# Mutating a minibinder against a BNR repeat protein

The target was a BNR repeat protein from Bacteroidota.

Target sequence: MIRIKWYLLVLILTATSFAFAGTGLPADSIRVTRVWDKEPHNAFPDLVQFKDYFYITFREGANHVGNENNGKVRIVRSKNRKDWESVALFDMDAEDVREARLSVRPDGTLMAIVAAGIFKDGRYLTLAPYVSISDKSGTHFSEPEKTTFSKEITPALDWIWRITWHSGVGYGIMYTADYKTVDGKGVRTMSARLLKTKDGKYYENVPGFDLDGSPNESTIRFDKNDKMYVLVRRETGDQMGVLAVSDFPYNQWKYNKLTVRLGGPNFQFLGSDRLIIGSRLHEGKEASTALHVTDLEGKVLKTMKLLSNGDSSYPGLIVEKKQLYVAYYSSHEGKAIIYQTQIPLKDL

Starting binder sequence: QIIRRYSDNRPVVELDAASTLDDIKEALREVFEHLGLPPFEDLVEEMAQATLDAARGGDDVEIIVELSDDGFFWDLTVYDEDGDPLLFYNLR

In silico complex, binder last:
């Protein structure tokens, strides 16, 4: 028997000629600095701005996922993006705490939405969404509490990945894992539904979202006309991402298939006619973190790879004052580390 | 020819057109046992046959079994020699 070894995707796939092929940006215009590297695996960040601070949240653990790998979620903040201070650590005894996503509630508090559950024998036995709310200063977060749902939603292996607030209402996609046997095959299905909430604690179904291909991680943004854009990762079929679009009350949808697979997808509007999408980029067996500039239907116009390799992605994105701020994780230095960069919008 | 490379979370099996169906089945069972997974006997023959058919297309192939990003499922992917995915199975 050949001895088992780790496949480390630390190899720089880029031949010497690939500093940012296909992006149009010079390689030396992108400065990348570390945010956090204190644990064996620091991953799955999100980035928001609140009260003159940048906030980054991420999972700390032994590795990406697996047995005996109960992670914790850390939230750090900084005014200058150089000195990061910890303001929260979600440690839920006996449970794996997955990546949190941050948002600002209408009442001016930070909210962390996070999934946690018992991982044992190669699977989650339980998984549920939890919420934690900050004080007004953003320096103290409540003990994570399990979310609640309207009667038509039966608890299962559930993950609310990101909440976006619009006109006093929080919206998010919840995905649920389901196990089926089809013709003697074990088949993973994931279904996704749109939820709404007034407080981030109690959630109701918004009917009409219906997408195949095992949809999961999804980011929601709104344009100035209250149109909802949903960027959806899919795990089966052709695995291509989807940009779904709907008008209020968000019951009828147009689905635009992308030409790229997604992993940890996020986006922001670039002006009135384009998006900047951040995601894992798959190039055969290799992976990196990339930014895609698209039109409003998700057609890729440009792609920029960030300095990254292997276990990587989940870019937090802030567009402000002609700058794109990015936080992402990557394993290109031998373990998963939280990185940050800043890119002038004119270079996108 | 079947070459097995295991890691704790990402076993790899490489094979060519000379590989037999029984060799591929045995390799899959060994991978599942290494990972502490069920033997998936209801799927092993189909997966092995589909993998063999892909390899007999004239290309060496590589089987990778890894936990999905979200940890819900184990994924089996078969890649061609250029690293393009040919087959995909969610296990469990």
């Amino acid at each position: 028997m050949i001895r088992i070894k780790w496949y480390l995707l630390v190899l720089i796939l880029t031949a010497t000629s690939f500093a940012f092929a296909g992006t149009g940006l010079p390689a030396d215009s992108i400065r990348v600095t570390r945010v956090w590297d204190k644990e064996p695996h620091n991953a799955f960040p999100d980035l928001v701005q609140f009260k003159d601070y940048f906030y980054i949240t991420f999972r700390e653990g032994a590795n990406h996922v697996g047995n005996e790998n109960n992670g914790k979620v850390r939230i750090v903040r900084s005014k200058n993006r150089k000195d990061w201070e910890s303001v929260a650590l979600f440690d839920m005894d006996a449970e794996d705490v997955r990546e949190a996503r941050l948002s600002v509630r209408p009442d001016g508090t930070l909210m962390a939405i996070v999934a946690a559950g018992i991982f044992k024998d190669g699977r989650y036995l339980t998984l549920a969404p939890y919420v934690s709310i900050s004080d007004k200063s953003g320096t103290h977060f409540s003990e994570p509490e399990k979310t609640t749902f309207s009667k038509e939603i039966t608890p299962a292996l559930d993950w609310i990945w990101r909440i976006t607030w619009h006109s006093g209402v929080g919206y998010g996609i919840m995905y649920t894992a389901d196990y089926k046997t089809v013709d003697g095959k074990g088949v993973r299905t994931m279904s996704a539904r749109l939820l709404k909430t007034k407080d981030g604690k109690y959630y109701e179904n918004v009917p009409g979202f219906d997408l195949d291909g095992s949809p999961n991680e999804s980011t929601i943004r709104f344009d100035k006309n209250d149109k909802m854009y949903v960027l959806v990762r899919r795990e089966t079929g052709d695995q291509m991402g989807v940009l779904a679009v709907s008008d209020f009350p968000y019951n009828q949808w147009k689905y635009n298939k992308l030409t790229v697979r997604l992993g940890g997808p996020n986006f922001q509007f670039l002006g009135s006619d384009r998006l900047i999408i951040g995601s894992r980029l798959h190039e055969g067996k290799e992976a990196s973190t990339a930014l895609h500039v698209t039109d409003l239907e998700g057609k890729v116009l440009k792609t920029m790879k960030l300095l990254s390799n292997g276990d990587s992605s989940y870019p937090g994105l802030i567009v402000e004052k002609k700058q794109l701020y990015v936080a992402y994780y990557s394993s290109h230095e031998g373990k998963a580390i939280i990185y940050q960069t800043q890119i002038p919008l004119k270079d996108l | 020819q079947i070459i097995r490379r295991y890691s704790d979370n990402r076993p790899v099996v490489e094979l060519d057109a000379a590989s037999t169906l029984d060799d591929i089945k045995e390799a899959l069972r060994e991978v599942f046992e290494h990972l502490g997974l069920p033997p998936f006997e209801d799927l092993v023959e189909e997966m092995a046959q589909a993998t063999l058919d892909a390899a007999r297309g004239g290309d060496d192939v590589e089987i990778i079994v890894e936990l999905s990003d979200d940890g819900f499922f184990w994924d089996l992917t078969v890649y061609d020699e250029d690293g393009d995915p040919l087959l995909f199975y969610n296990l469990r």

All structures and all gains or losses in binding were computed, and none was checked by experiment.

## Round 1: S7W/S68Q

Binder loop residues S7 and S68 had no assignable contacts, because the starting design could not be placed reliably on the target. The mutations reduced predicted binding, and the start remained the incumbent. The variant's placement was also uncertain, leaving no structural explanation.

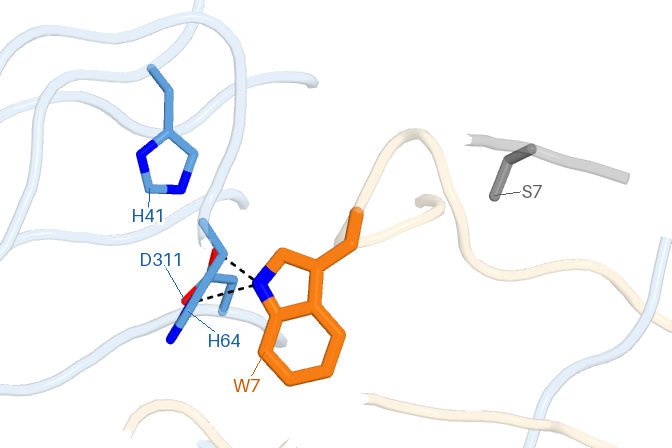
S7W near target H41, H64 and D311, with the old binder overlaid on the new pose (old side chain gray, new orange, target residues blue). Here and below, any dashes link polar atoms that lie close in one sampled model; the text goes by what most predictions agree on, which may be fewer bonds.

## Round 2: D70H/W74L

Binder D70, in a loop, and W74, in strand 3, likewise had no defined partners. Predicted binding improved, and the variant became the incumbent. It adopted a defined pose in which H70 lay against target W159, M190 and E235 and hydrogen-bonded to E235, while L74 made no stable contact. Histidine plausibly suited this partly hydrophobic, partly acidic site better than aspartate, although W74L may have helped indirectly.

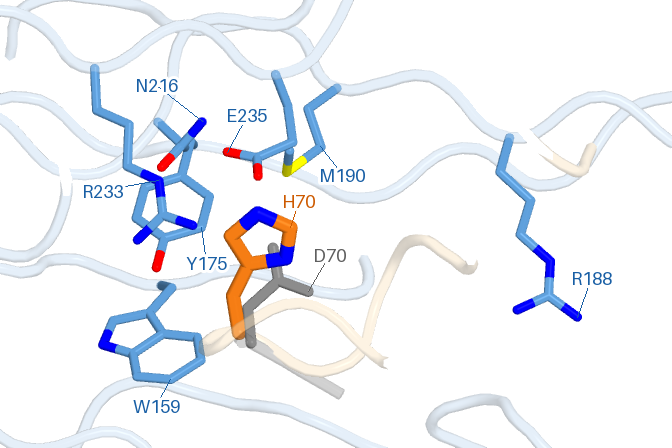
D70H among target residues including W159, M190 and E235.

## Round 3: I64L

Binder I64, in strand 2, rested against target K285. Leucine produced a predicted gain and was carried forward. L64 only grazed target G284 and K285, but the pose moved: binder R10 met target A287, binder L37 met target F119, and binder D8 left target N63. The benefit probably came from this repositioning.

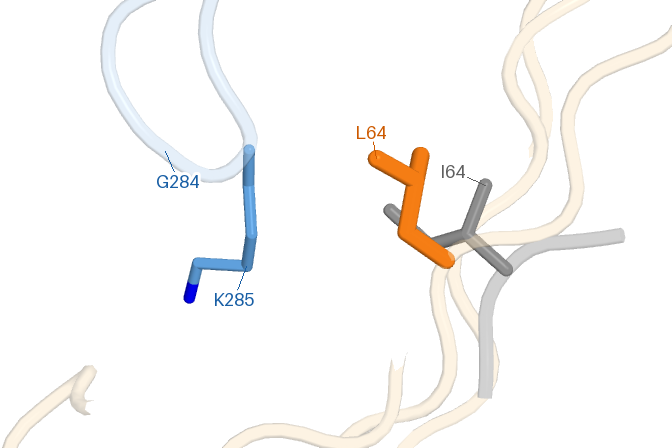
I64L beside target G284 and K285.

## Round 4: S68Y/R92L

Both binder loop residues made light contacts, S68 with target H64, R233 and E235, and R92 with target V187 and R188. The predicted loss was large, and the incumbent stood. The variant had no dependable pose. Tyrosine may have been too bulky at position 68, consistent with the loss involving glutamine in round 1, but neither substitution was tested alone.

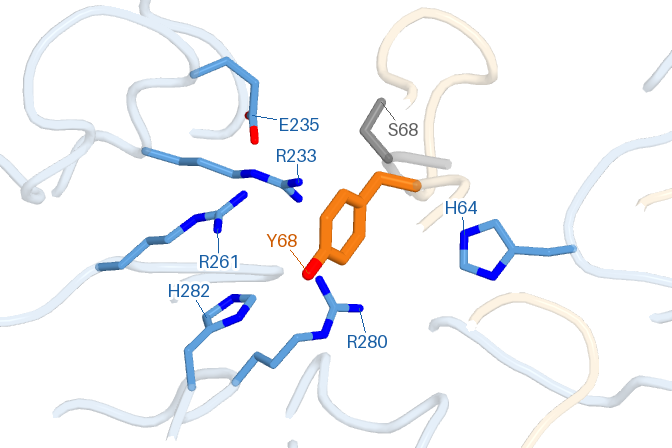
S68Y near target H64, R233 and E235.

## Round 5: N9D/E62F

Binder loop residue N9 touched target H64 and D311, while E62, in strand 2, formed a salt bridge with target K285. Predicted binding was greatly reduced, and both mutations were discarded. In a shifted pose, D9 placed a negative charge beside target D311, and F62 touched K285 without pairing with its charge. Either electrostatic penalty could have contributed, even though binder D8 no longer sat close to D311.

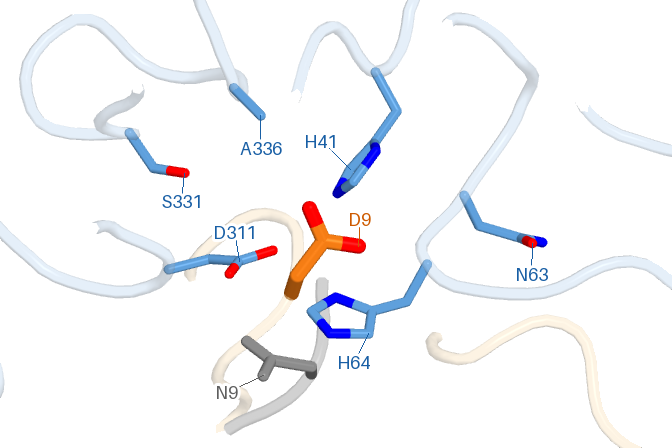
N9D with target H41, N63, H64 and D311.

## Round 6: R4T/E62D

Binder loop residue R4 had no persistent partner, whereas E62 lay against target K285 and paired with its charge. A predicted gain made this variant the incumbent. The shorter D62 kept the salt bridge, T4 made no stable contact, and binder H70 lost its hydrogen bond to target E235. Together with round 5, this suggested that an acid suited position 62, but the contacts did not explain the gain.

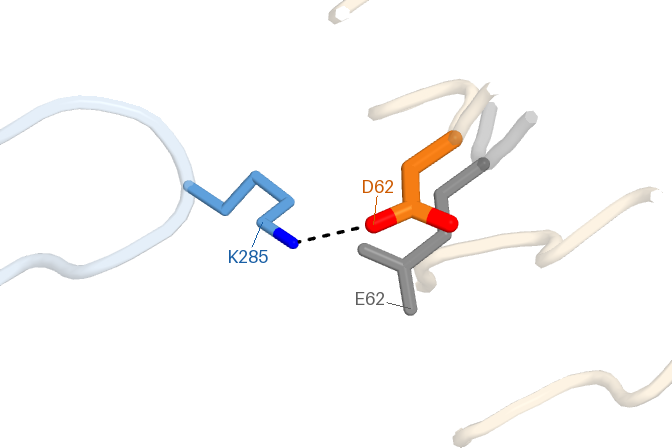
E62D beside target K285.

## Round 7: D8S/H70P

Binder loop residue D8 sat near the like charge of target D311. Binder H70 contacted target W159, M190 and E235, with a backbone hydrogen bond to Y124. The pair gave a predicted loss and was dropped.

S8 hydrogen-bonded to D311, as did binder S68 to E235, but P70 lay against target V65 and R98 instead of histidine's partners. Neighbouring binder D69 lost its backbone hydrogen bond to target R98, its salt bridge with R280 and its contact with Y314. Proline, which constrains the backbone and lacks an amide hydrogen, probably distorted the loop enough to outweigh any relief at position 8.

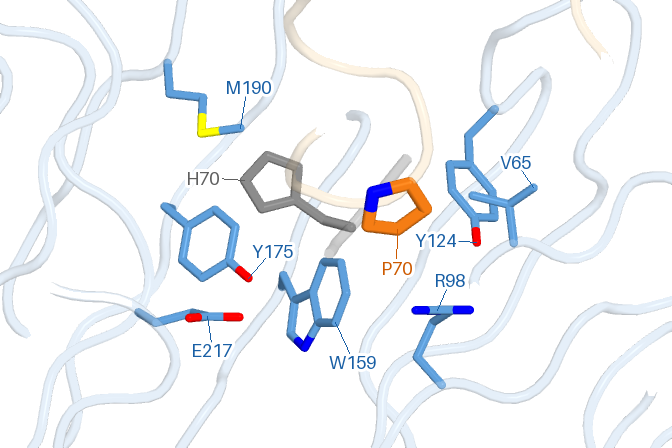
H70P among target V65, R98, Y124, W159 and M190.

## Round 8: L37F/F72S

In the binder's loops, L37 brushed target F119 and G122, while F72 nestled among target Y124, A177, Y179, R188, T189 and M190. Predicted binding was reduced, so the incumbent was retained. S72 kept only the backbone hydrogen bond to R188. The pose shifted, with F37 touching G122 and R188, binder R92 reaching R188, and binder H70 regaining its bond to target E235. These additions apparently failed to compensate for removing the aromatic ring from its pocket.

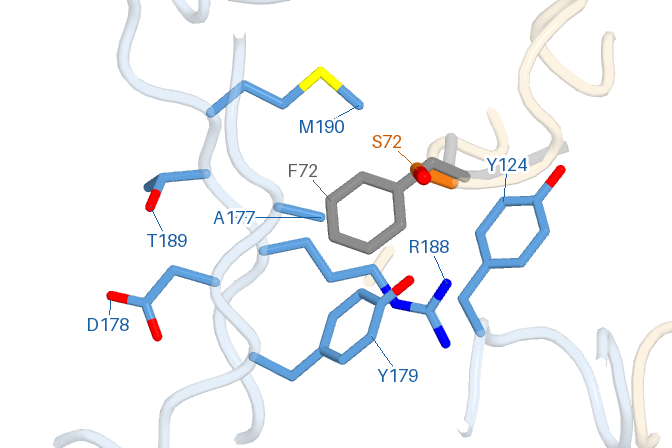
F72S among target Y124, A177, Y179, R188 and M190.

## Round 9: P39V/R92W

Binder loop residue P39 made no lasting contact, and the C-terminal R92 sat near the positive charge of target K185. Predicted binding improved, and both mutations joined the incumbent. W92 lay against target G122 and R188, binder D8 gained contact with target H64, and V39 had no stable partner. Exchanging charge repulsion for aromatic packing was the likely benefit, though its effect was not separated from that of P39V.

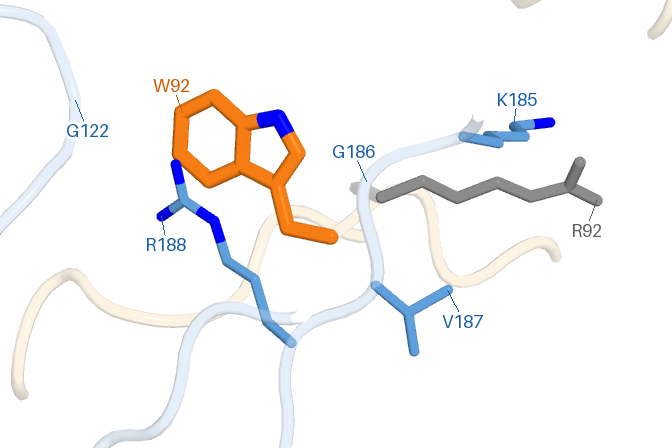
R92W near target G122, K185 and R188.

## Round 10: Y6E/E30K

Neither binder Y6, in a loop, nor E30, in helix 1, touched the target consistently. A large predicted loss left the incumbent in place. The new residues also lacked stable contacts, but the pose changed. Binder D8 and N9 left target H64, although binder H70 and F72 gained contacts. The cause was unclear; the altered charges may have disturbed the binder's own structure.

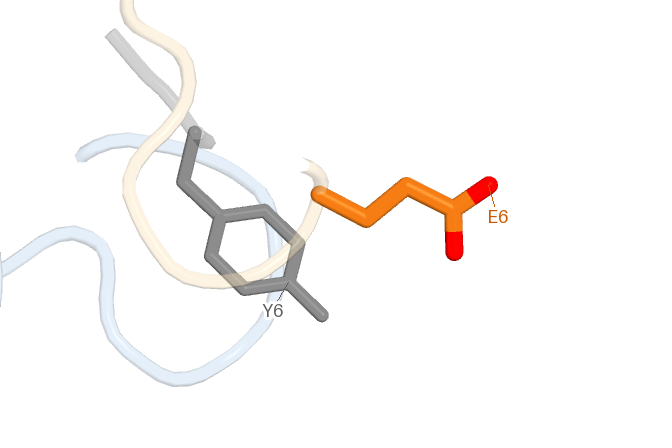
Y6E, with the old binder overlaid on the new pose and no target residue near enough to draw.

## Round 11: Y79F/G83S

Binder Y79, in strand 3, lay against target G284 and K285 and hydrogen-bonded to the G284 backbone; binder loop residue G83 had no regular partner. Predicted binding fell sharply, and neither mutation was kept. F79 preserved the packing without the hydrogen bond, S83 bonded to K285, and the pose shifted, separating binder D8 from target H64. Loss of the tyrosine hydroxyl, of glycine's backbone freedom, or of both could have been responsible.

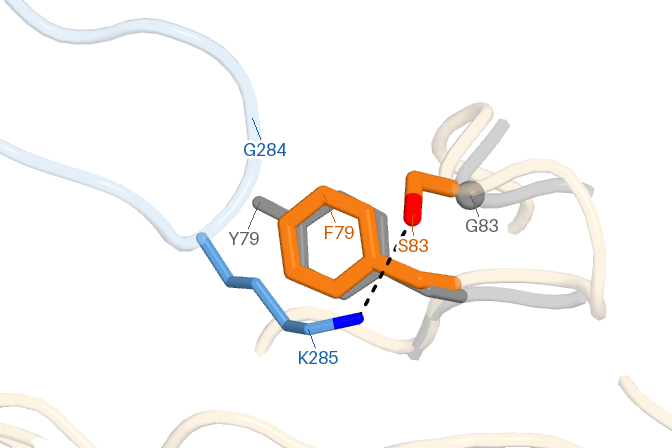
Y79F/G83S beside target G284 and K285.

## Round 12: R5Y/F72Y

Binder loop residue R5 formed a salt bridge with target E286 while close to the like-charged K285. Binder F72 filled its pocket around target Y124, Y179 and M190. Predicted binding was essentially unchanged, and the incumbent stayed.

Y72 retained target Y124, A177 and M190 and the backbone bond to R188, but packed less extensively. Y5 touched target I4 and W6 and paired backbones with K5, while binder Q1 and I3 also engaged the target's N-terminus. These contacts may have offset the lost salt bridge and packing.

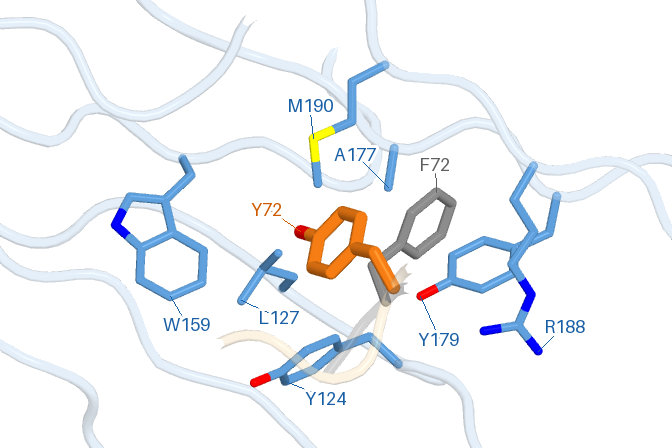
F72Y among target Y124, A177, Y179, R188 and M190.

## Round 13: R5L/D23E

Binder R5 paired with target E286, and binder D23, in helix 1, had no sustained target contact. The variant showed a large predicted loss and was set aside. It could not be positioned with confidence. Removing the salt bridge was an incomplete explanation, since round 12 had tolerated that; leucine may have lacked tyrosine's compensating contacts, or D23E may have affected the helix.

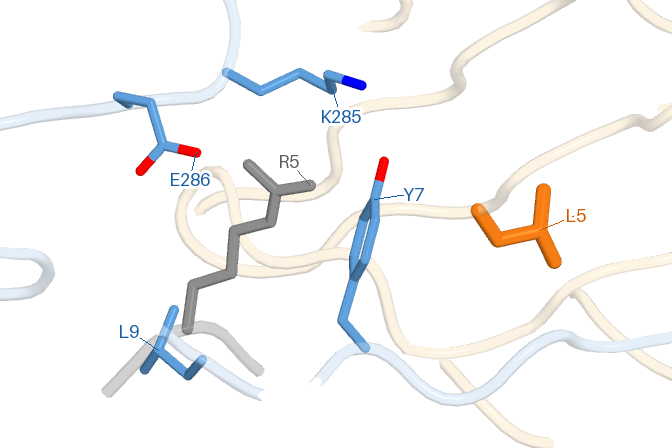
R5L near target K285 and E286, with the variant overlaid on the earlier design's pose.

## Round 14: R10Y/E66G

Binder loop residue R10 touched target A287 and hydrogen-bonded to the K285 backbone, close to the like-charged R261. Binder E66, in strand 2, formed a salt bridge with that same R261. Predicted binding dropped steeply, and the incumbent was kept. No reliable pose emerged. Glycine could not supply the salt bridge and may have destabilized the strand, while tyrosine may have disrupted the contacts at position 10.

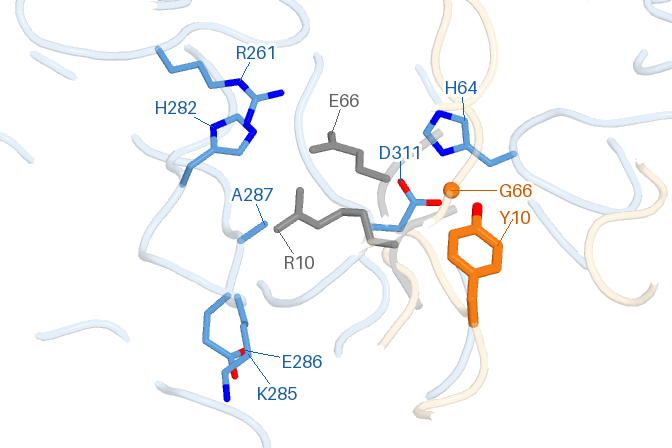
R10Y/E66G near target R261, K285 and A287, with the variant overlaid on the earlier design's pose.

## Round 15: P38H/E66Q

Binder loop residue P38 rested on target D121, and binder E66 paired with target R261. The result was a large predicted loss, and neither mutation was adopted. H38 still touched D121, but Q66 had no stable partner. As the pose moved, binder R5 and D8 lost target E286 and H64 respectively, although binder H70 bonded to target E235. With round 14, this pointed to a need for negative charge at position 66, though neither round isolated it.

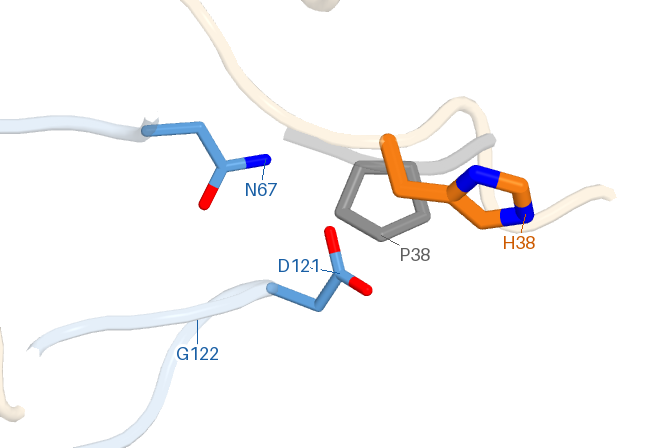
P38H near target N67, D121 and G122.

## The best design and the target's preferences

The best design came from round 9 and carried R4T/P39V/E62D/I64L/D70H/W74L/R92W. Its predicted binding was greatly improved over the start, and its interface was modelled with confidence.

Final binder sequence: QIITRYSDNRPVVELDAASTLDDIKEALREVFEHLGLPVFEDLVEEMAQATLDAARGGDDVDILVELSDHGFFLDLTVYDEDGDPLLFYNLW

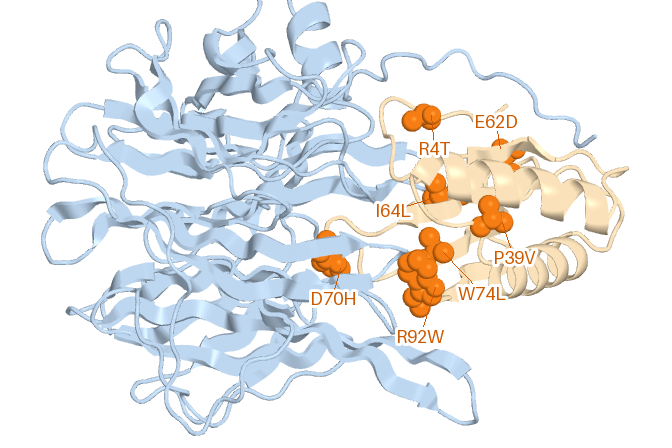
The final complex, with the target pale blue, the binder pale orange and side chains that differ from the start as orange spheres.

The predictions favored an interface centred on binder residues 69 to 73. H70 fitted against target W159, M190 and E235, and an aromatic ring at 72 occupied the pocket around target Y124 and A177. Binder D69 formed salt bridges with target R233 and R280, and binder F73 covered a surface including target M190 and T236, although neither was mutated.

Around this core, the predictions favored acids at binder positions 62 and 66, facing target K285 and R261. They also favored tyrosine at 79 to bond with the target G284 backbone, tryptophan at 92 against target G122 and R188, and retention of binder N9 and R10. Leucine over isoleucine at 64 was the only preference isolated by a single mutation; the others were inferred from pairs.

The predictions argued against bulk at binder position 68, proline at 70, a small polar residue at 72 and added negative charge near target D311. Positions without stable target contacts also called for care, since Y6E/E30K alone brought a large predicted loss.